Side-chain changes in a minibinder against shikimate kinase

The target is shikimate kinase from Halolactibacillus.

Target sequence: MTPIYLVGFMGSGKTTVGKALAELKQQPLIDLDQLIEQQEKKPITAIFKDDGEAYFRQVEHDALIQTFEYEGIVSTGGGVIERADNRAWLTDKQVVFLETPWSMIVERLKHDKTRPLWQQGLAEKEHLFNRRQPFYEEVSRCVIDTRISTPTELAKRIMTQLGR

Starting binder sequence: DDDDDDDDDDESEEERRRRRQRAMNEDMMDFRFMFKLLVERNGGNVSDEEFRNFKRQFREVFYEDYGLFDDDDDDIFDAMFRFQ

The predicted pose of the binder on its target:
């Protein structure tokens, strides 16, 4: 069984929807960033500090390709689609874009005391969001609007639209 | 875990540590991309003021709020965001 890949901006619910989908299908949820940290044996922040961004992006690419060997749901980092060969690789996979409006992303994140970057109101965050939307659309087989649905409802819609 | 922004007061200590690490990872990656976008938007030239503002924000987030780096790591921003 080939994996289902979830893409979307941070705060779009990739992990919560991914957990619901994994439960419904009785398959594991694979967090791509966690996989990278397990293989590199240190957190991503340490990879950036010690080895640099270019090294991290190559490891991210290699880990993404490796996930195809697994059975389950793959939750990807929001920036995985920034690299063109990641996008090219994803275009023929079972990719679901969890589409969440910017206003909902902001509402979810602006009150989260554990996210200090989001407390500072950086205009560049919206530019990043807008830059990434067409990439998510490019790689996705289906687009799931997250506005007025529970994670379980969204997971059921994914199963229906993918025919799984 | 993509819902790392949830307000969950009943989290275990281990869950809080994992959520914090995920938040730091995501903020680091996004901060890097936001800087790249700023550079691209300005044709490869970032004003001294814009550079100082990004450096100040990076320090506020990663040195002060997260406590990930300290003054012995003072060159981290320059190593990550220097212009070529």
């Amino acid at each position: 069984m080939t994996p289902i890949y979830l893409v979307g901006f941070m705060g779009s619910g990739k992990t919560t929807v991914g957990k619901a989908l994994a439960e419904l299908k009785q398959q594991p949820l694979i967090d791509l960033d966690q996989l990278i940290e397990q293989q590199e044996k240190k957190p991503i922040t340490a990879i950036f500090k010690d080895d640099g961004e270019a090294y991290f992006r190559q490891v991210e690419h290699d880990a993404l390709i490796q996930t195809f060997e697994y059975e389950g749901i793959v939750s990807t980092g929001g920036g995985v689609i920034e690299r063109a060969d990641n996008r090219a690789w994803l275009t023929d996979k079972q990719v679901v874009f969890l589409e969440t409006p910017w206003s909902m992303i902001v509402e979810r994140l602006k009150h989260d005391k554990t996210r200090p970057l989001w407390q500072q109101g950086l205009a560049e965050k919206e530019h990043l969001f807008n830059r990434r939307q067409p990439f998510y659309e490019e790689v996705s087989r289906c687009v799931i609007d997250t506005r007025i649905s529970t994670p379980t409802e969204l997971a059921k819609r994914i199963m229906t639209q993918l025919g799984r | 875990d993509d819902d790392d922004d949830d307000d969950d007061d009943d989290e275990s200590e281990e869950e809080r540590r994992r959520r914090r690490q995920r938040a730091m990872n995501e903020d680091m990656m996004d901060f890097r991309f936001m800087f790249k976008l700023l550079v691209e938007r300005n044709g490869g030239n970032v004003s001294d003021e814009e550079f100082r503002n990004f450096k100040r924000q990076f320090r506020e987030v990663f040195y002060e709020d997260y406590g990930l780096f300290d003054d012995d790591d003072d060159d981290i921003f320059d190593a990550m965001f220097r212009f070529q």

All structures and binding outcomes described here are computed, and none has been measured.

1. Our model suggests that p.Met28Phe, in the binder's first helix, enhances recognition of the target. Methionine lies against target Thr45 and Phe48, and phenylalanine keeps both partners, probably giving them a broader, stiffer nonpolar face. Binder Gln21 and Asn25 lose hydrogen bonds to target Thr45, while binder Asp30 and Asp75 pick up target Met10 and Lys49, respectively. The change is carried forward.

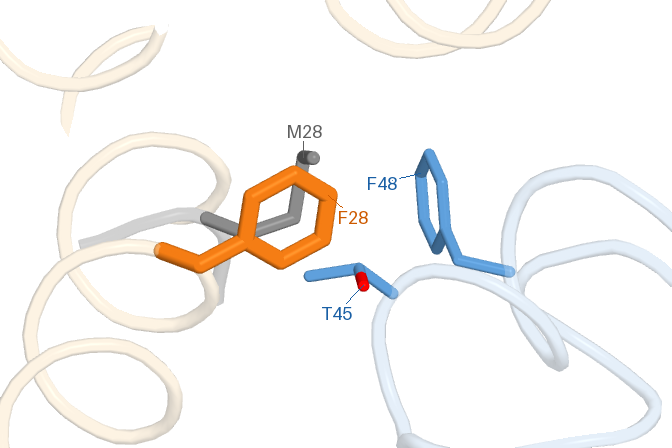
The p.Met28Phe site with target Thr45 and Phe48, with the old side chain gray, the new one orange and target residues blue. Throughout, dashed lines are the polar contacts of just the one model drawn; some don't hold up in repeat predictions, and the text doesn't count them.

2. The predicted effect of p.Val61Glu in the second helix, judged against the best design so far, is a reduction in binding. Valine nestles against target Pro116, Leu117 and Gln120, whereas glutamate only grazes Leu117. Binder Asp27 and Phe31 also come away from that leucine. A carboxylate is costly to strip of water and seems a poor match for this largely nonpolar patch, so valine stays.

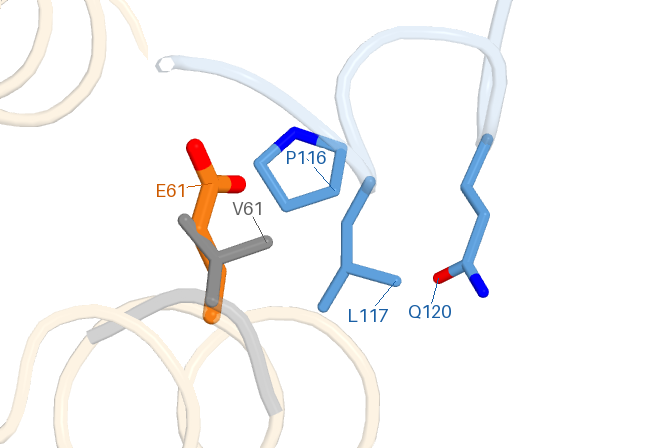
The p.Val61Glu change beside target Pro116, Leu117 and Gln120.

3. In the p.Asn25Phe variant, modelled recognition is far poorer than in the best design so far. This first-helix asparagine hydrogen-bonds to target Glu37 and rests on Ile44. The ring reaches target Ile44, Thr45, Phe48 and Phe56, but it cannot make the hydrogen bond, and the pose shifts. Binder Phe28 loses target Thr45 and binder Met29 loses target Phe56, so the added bulk appears to displace neighbours that were already well seated.

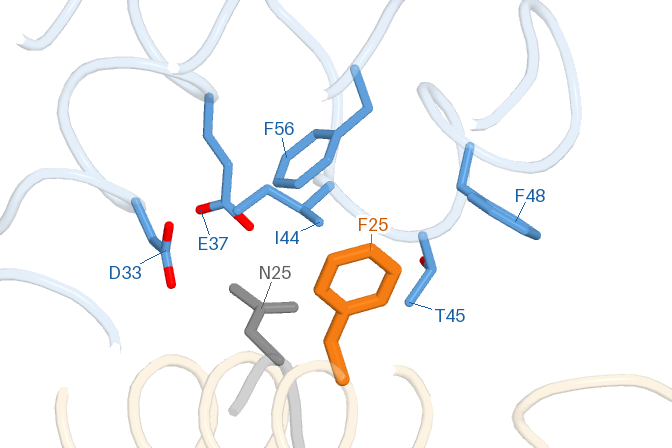
The p.Asn25Phe change with target Glu37, Ile44, Thr45, Phe48 and Phe56.

4. The way I read the prediction, p.Asp27Ser is a large loss for binding. From the first helix, aspartate forms a salt bridge with target Arg115 and leans on Leu117. Serine, shorter and uncharged, hardly reaches the arginine, and binder Phe31 and Met34 lose their hold on target Leu117 as well. The charge pair probably helps keep this whole stretch of the target against the helix.

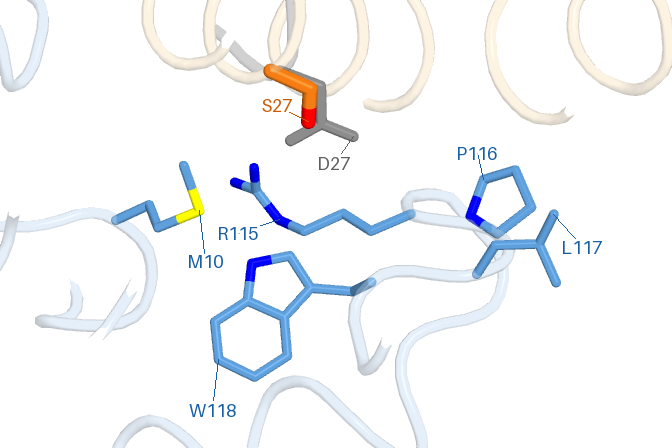
The p.Asp27Ser change near target Arg115 and Leu117.

5. The computed outcome of p.Met29Phe, also in the first helix, is a large loss of binding. Both side chains meet target Ile44, Phe48 and Phe56, but with the ring the binder moves. Its Asp27 and Met34 leave target Leu117, and its Phe33 leaves target Arg57. I infer that flexible methionine adapts to this hydrophobic cluster, while a rigid ring fits only at the expense of other parts of the interface.

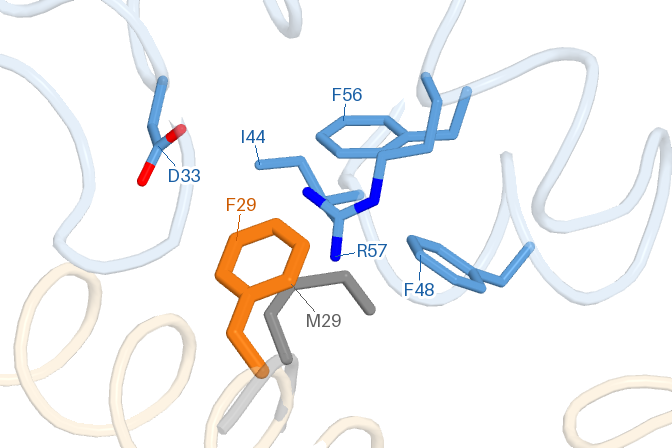
The p.Met29Phe change among target Ile44, Phe48 and Phe56.

6. Our model suggests that p.Lys36Asn hinders recognition of the target. Lysine extends from the first helix to make a salt bridge with target Glu53, while asparagine finds no lasting partner. Although binder Arg32 also pairs with that glutamate, the lysine's reach and positive charge seem to be worth keeping.

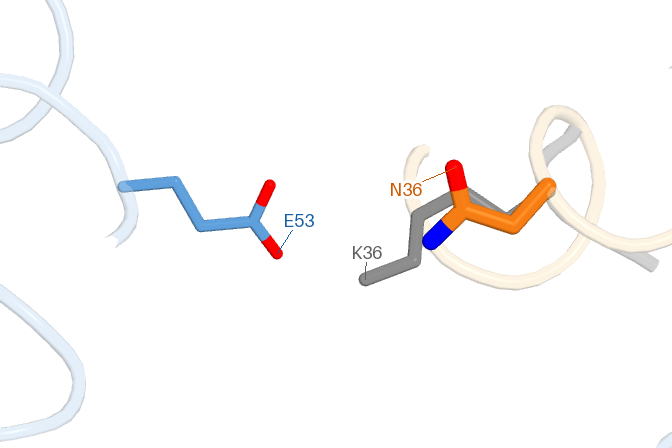
The p.Lys36Asn change opposite target Glu53.

7. The predicted effect of p.Phe33Met on binding, set against the best design so far, is neutral. This first-helix phenylalanine sits against target Arg57, Glu82 and Leu128. Methionine retains Glu82 and Leu128 but gives up Arg57, which suggests that a long, pliable nonpolar chain can stand in for the ring. With nothing gained, phenylalanine remains.

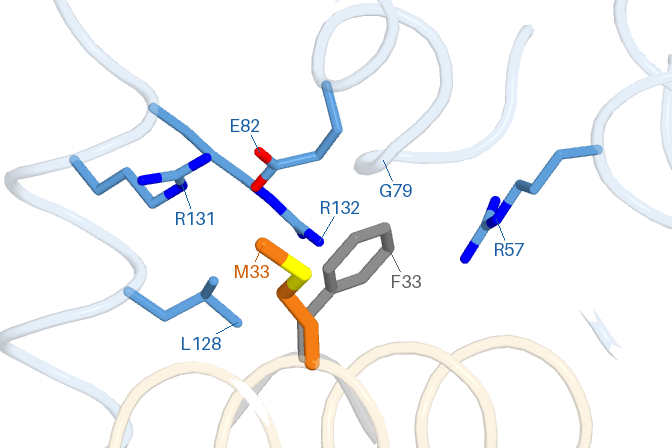
The p.Phe33Met change with target Arg57, Glu82 and Leu128.

8. In the p.Asp30Ser variant, predicted recognition falls far below that of the best design so far. Aspartate, midway along the first helix, makes a salt bridge with target Arg132 and lies against Met10 and Leu128. Serine loses the bridge and merely brushes the other two. As at binder position 27, the likely cost is leaving a target arginine without its acidic partner, together with looser packing around it.

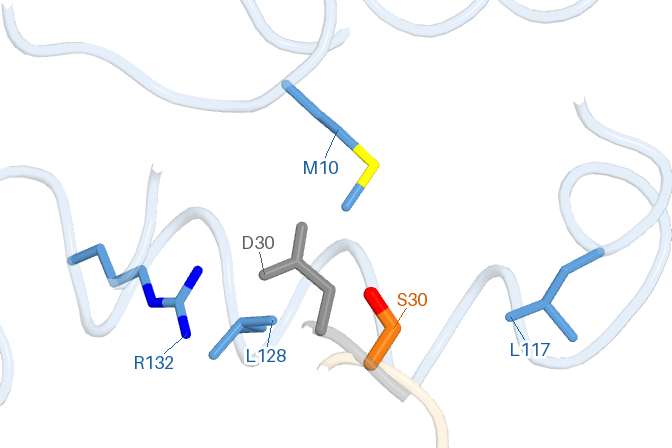
The p.Asp30Ser change near target Met10, Leu128 and Arg132.

9. As I read the model, p.Gln57Trp in the second helix is a gain for binding. Glutamine touches target Gln120 and Leu122. Tryptophan gives up Leu122 but spreads across target Leu117, Gln120, Gly121 and Glu124. The broad indole presumably covers this surface better, helped by the room a glycine leaves. The gain comes even though binder Arg22 and Arg41 lose their salt bridges to target Asp31 and Glu124, respectively. Tryptophan joins Phe28 in the best design so far.

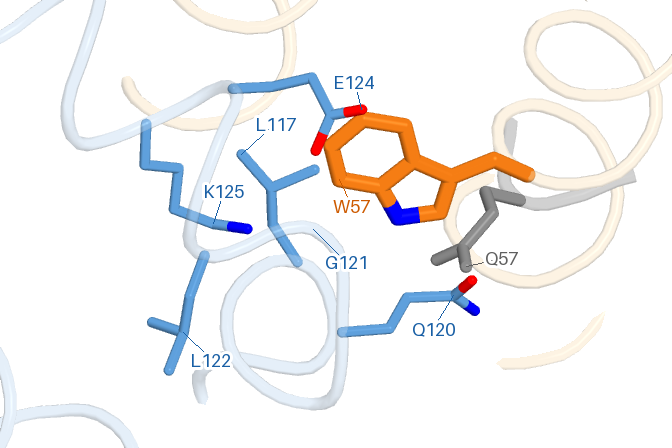
The p.Gln57Trp change with target Leu117, Gln120, Gly121, Leu122 and Glu124.

10. The modelled outcome of p.Leu37Arg is a loss of binding. Leucine, late in the first helix, rests against target His127 and Arg131. Arginine still touches Arg131 but brings a like charge close to it, and the salt bridge from binder Glu40 to that residue disappears. Repulsion is the natural explanation, since leucine can lie along an arginine without that penalty.

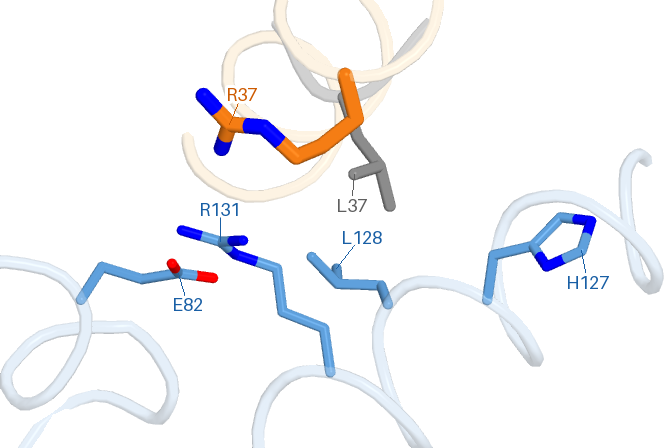
The p.Leu37Arg change beside target His127 and Arg131.

11. Our model suggests that p.Tyr66Phe greatly hinders recognition of the target. This second-helix tyrosine hydrogen-bonds to the backbone of target Thr114 and lays its ring on Pro116. Without the hydroxyl, both interactions go and only a faint touch on Thr114 remains. Binder Asp27 and Met34 also lose target Leu117. The hydrogen bond probably positions the ring and steadies the surrounding contacts.

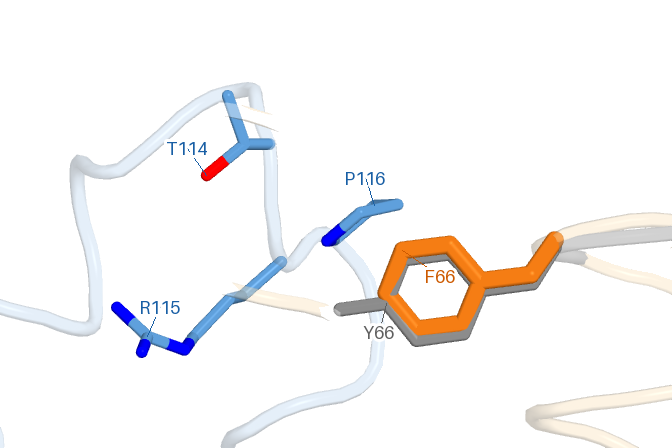
The p.Tyr66Phe change near target Thr114, Arg115 and Pro116.

12. The computed effect of p.Asp6Pro, relative to the best design so far, is neutral. The position lies in the acidic loop at the binder's N-terminus, and neither residue engages the target steadily. Removing a charge and restricting the backbone apparently matter little here, and the change is not kept.

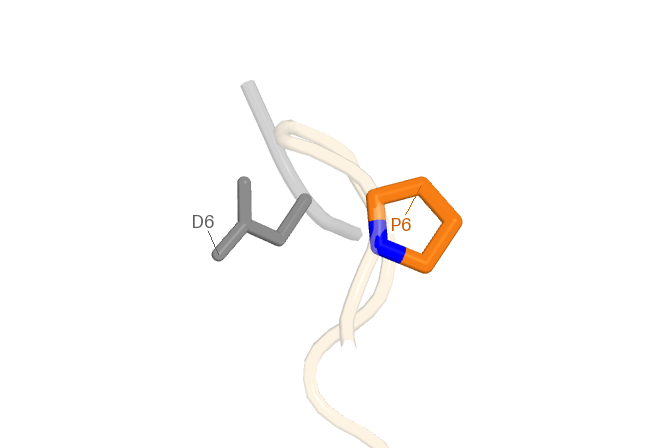
The p.Asp6Pro change, with the old binder laid onto the new pose and no target residue near enough to draw.

13. In the p.Arg18Asn variant, predicted recognition is about equal to that of the best design so far. Arginine, early in the first helix, only skims target Gln34, and the shorter asparagine has no persistent contact. There seems to have been little to lose, and arginine stays.

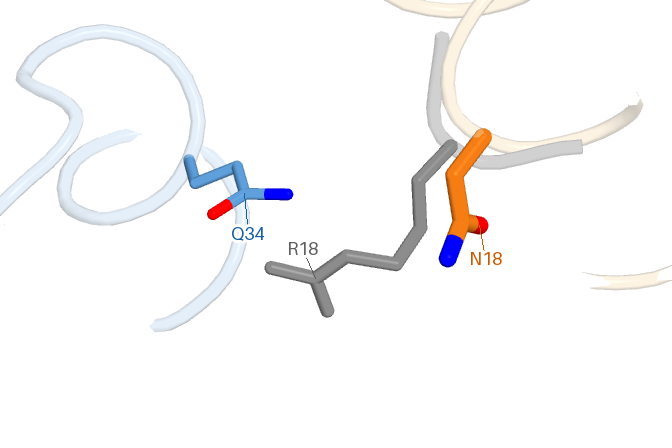
The p.Arg18Asn change near target Gln34.

14. The way I see the prediction, p.Ala23Asp is a non-event for binding. Both residues sit on the first helix against target Arg115. Aspartate forms no salt bridge with it and comes close to the like charge of target Asp112, while binder Arg22 regains its bridge to target Asp31. These effects may cancel, or each may be small. Alanine is retained.

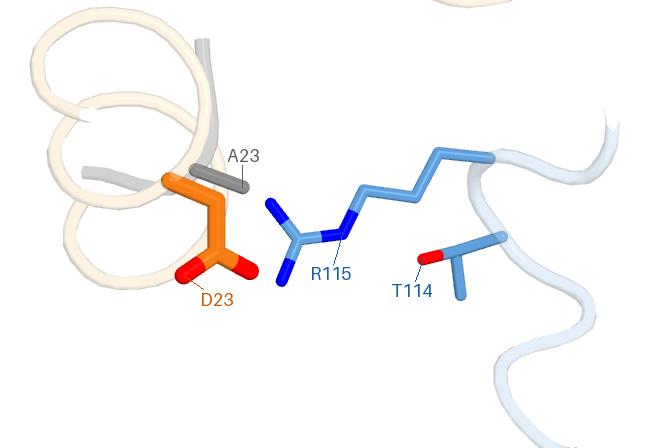
The p.Ala23Asp change beside target Thr114 and Arg115.

15. The predicted outcome of p.Phe33Leu is a loss of binding. In the best design so far, this first-helix ring contacts target Arg57, Gly79, Glu82 and Leu128, and leucine keeps only Glu82 and Leu128. Methionine kept the same partners without a penalty, so these contacts alone do not explain the difference. The shorter, branched leucine may fill the space less well and disturb its neighbours: binder Met34 loses target Leu128, and binder Glu40 loses its bridge to target Arg131.

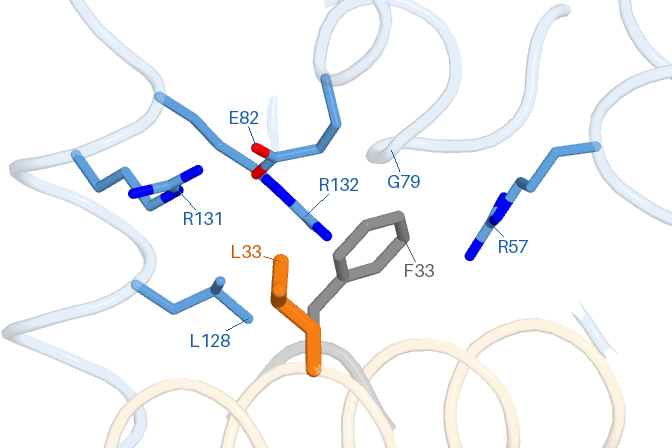
The p.Phe33Leu change with target Arg57, Gly79, Glu82 and Leu128.

16. Our model suggests that p.Arg41Lys does not appreciably affect recognition of the target. Arginine, toward the end of the first helix, lies against target His127, whereas lysine keeps the charge but settles on no partner. That contact appears to contribute little, and the design goes on with arginine.

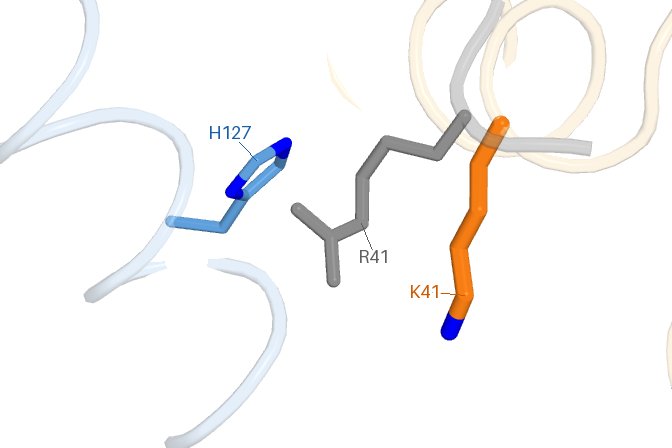
The p.Arg41Lys change near target His127.

17. The modelled effect of p.Phe28Gln, judged against the best design so far, is a large reduction in binding. Phenylalanine seats the first helix on target Thr45 and Phe48. With glutamine the complex cannot be placed reliably, so there are no new contacts to interpret. Glutamine is close to the original methionine in size, which points to polarity as the problem: this site seems to need a nonpolar side chain and to prefer the ring.

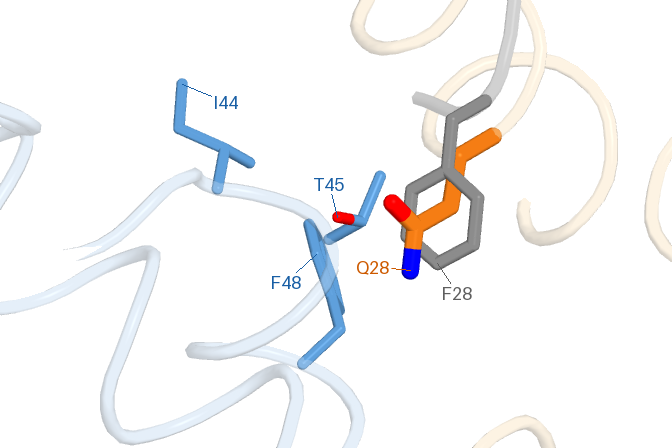
The p.Phe28Gln site with target Ile44, Thr45 and Phe48.

18. In the p.Arg18Gln variant, computed recognition matches that of the best design so far. Glutamine, like arginine, makes only glancing contact with target Gln34 from the early part of the first helix. Together with the asparagine result, this suggests that the positive charge is dispensable. The change brings no benefit and is not adopted.

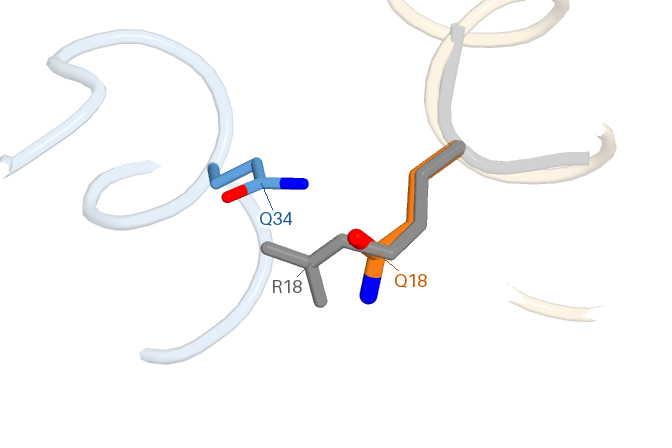
The p.Arg18Gln change near target Gln34.

The best design overall carries p.Met28Phe and p.Gln57Trp. It is predicted to bind far better than the starting design, and its interface is modelled with confidence.

Final binder sequence: DDDDDDDDDDESEEERRRRRQRAMNEDFMDFRFMFKLLVERNGGNVSDEEFRNFKRWFREVFYEDYGLFDDDDDDIFDAMFRFQ

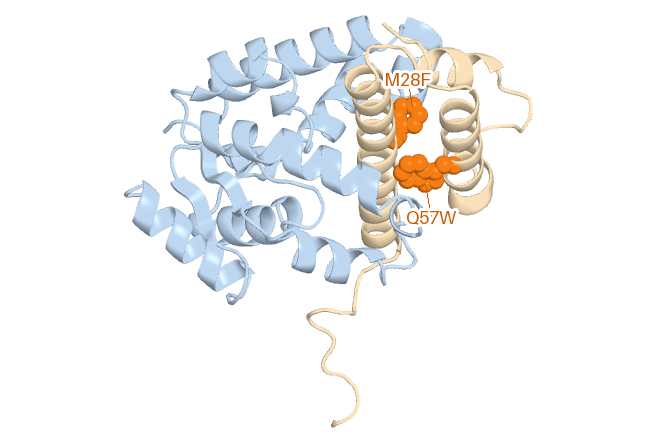
The whole final complex, with the target pale blue, the binder pale orange and the side chains that differ from the start as orange spheres.

The predictions favor a binder whose first helix joins nonpolar packing to well-placed charges, with the second helix covering the target around Pro116 and Leu117. Binder position 28 wants an aromatic ring against target Thr45 and Phe48, while position 29 does better with flexible methionine. Position 33 takes phenylalanine or methionine in preference to leucine. On the second helix, the models favor a broad tryptophan at 57, a compact nonpolar valine at 61, and tyrosine at 66 with its hydroxyl on the target backbone.

Among the polar contacts, the predictions favor keeping binder Asp27 and Asp30 opposite target Arg115 and Arg132, binder Lys36 opposite target Glu53, and the small, hydrogen-bonding binder Asn25 beside target Glu37. They argue against rings at binder positions 25 and 29, where the pose shifts, and against glutamine at 28, glutamate at 61 or a positive charge at 37 next to target Arg131. Binder positions 6, 18, 23 and 41 tolerate the changes tried but offer no predicted gain.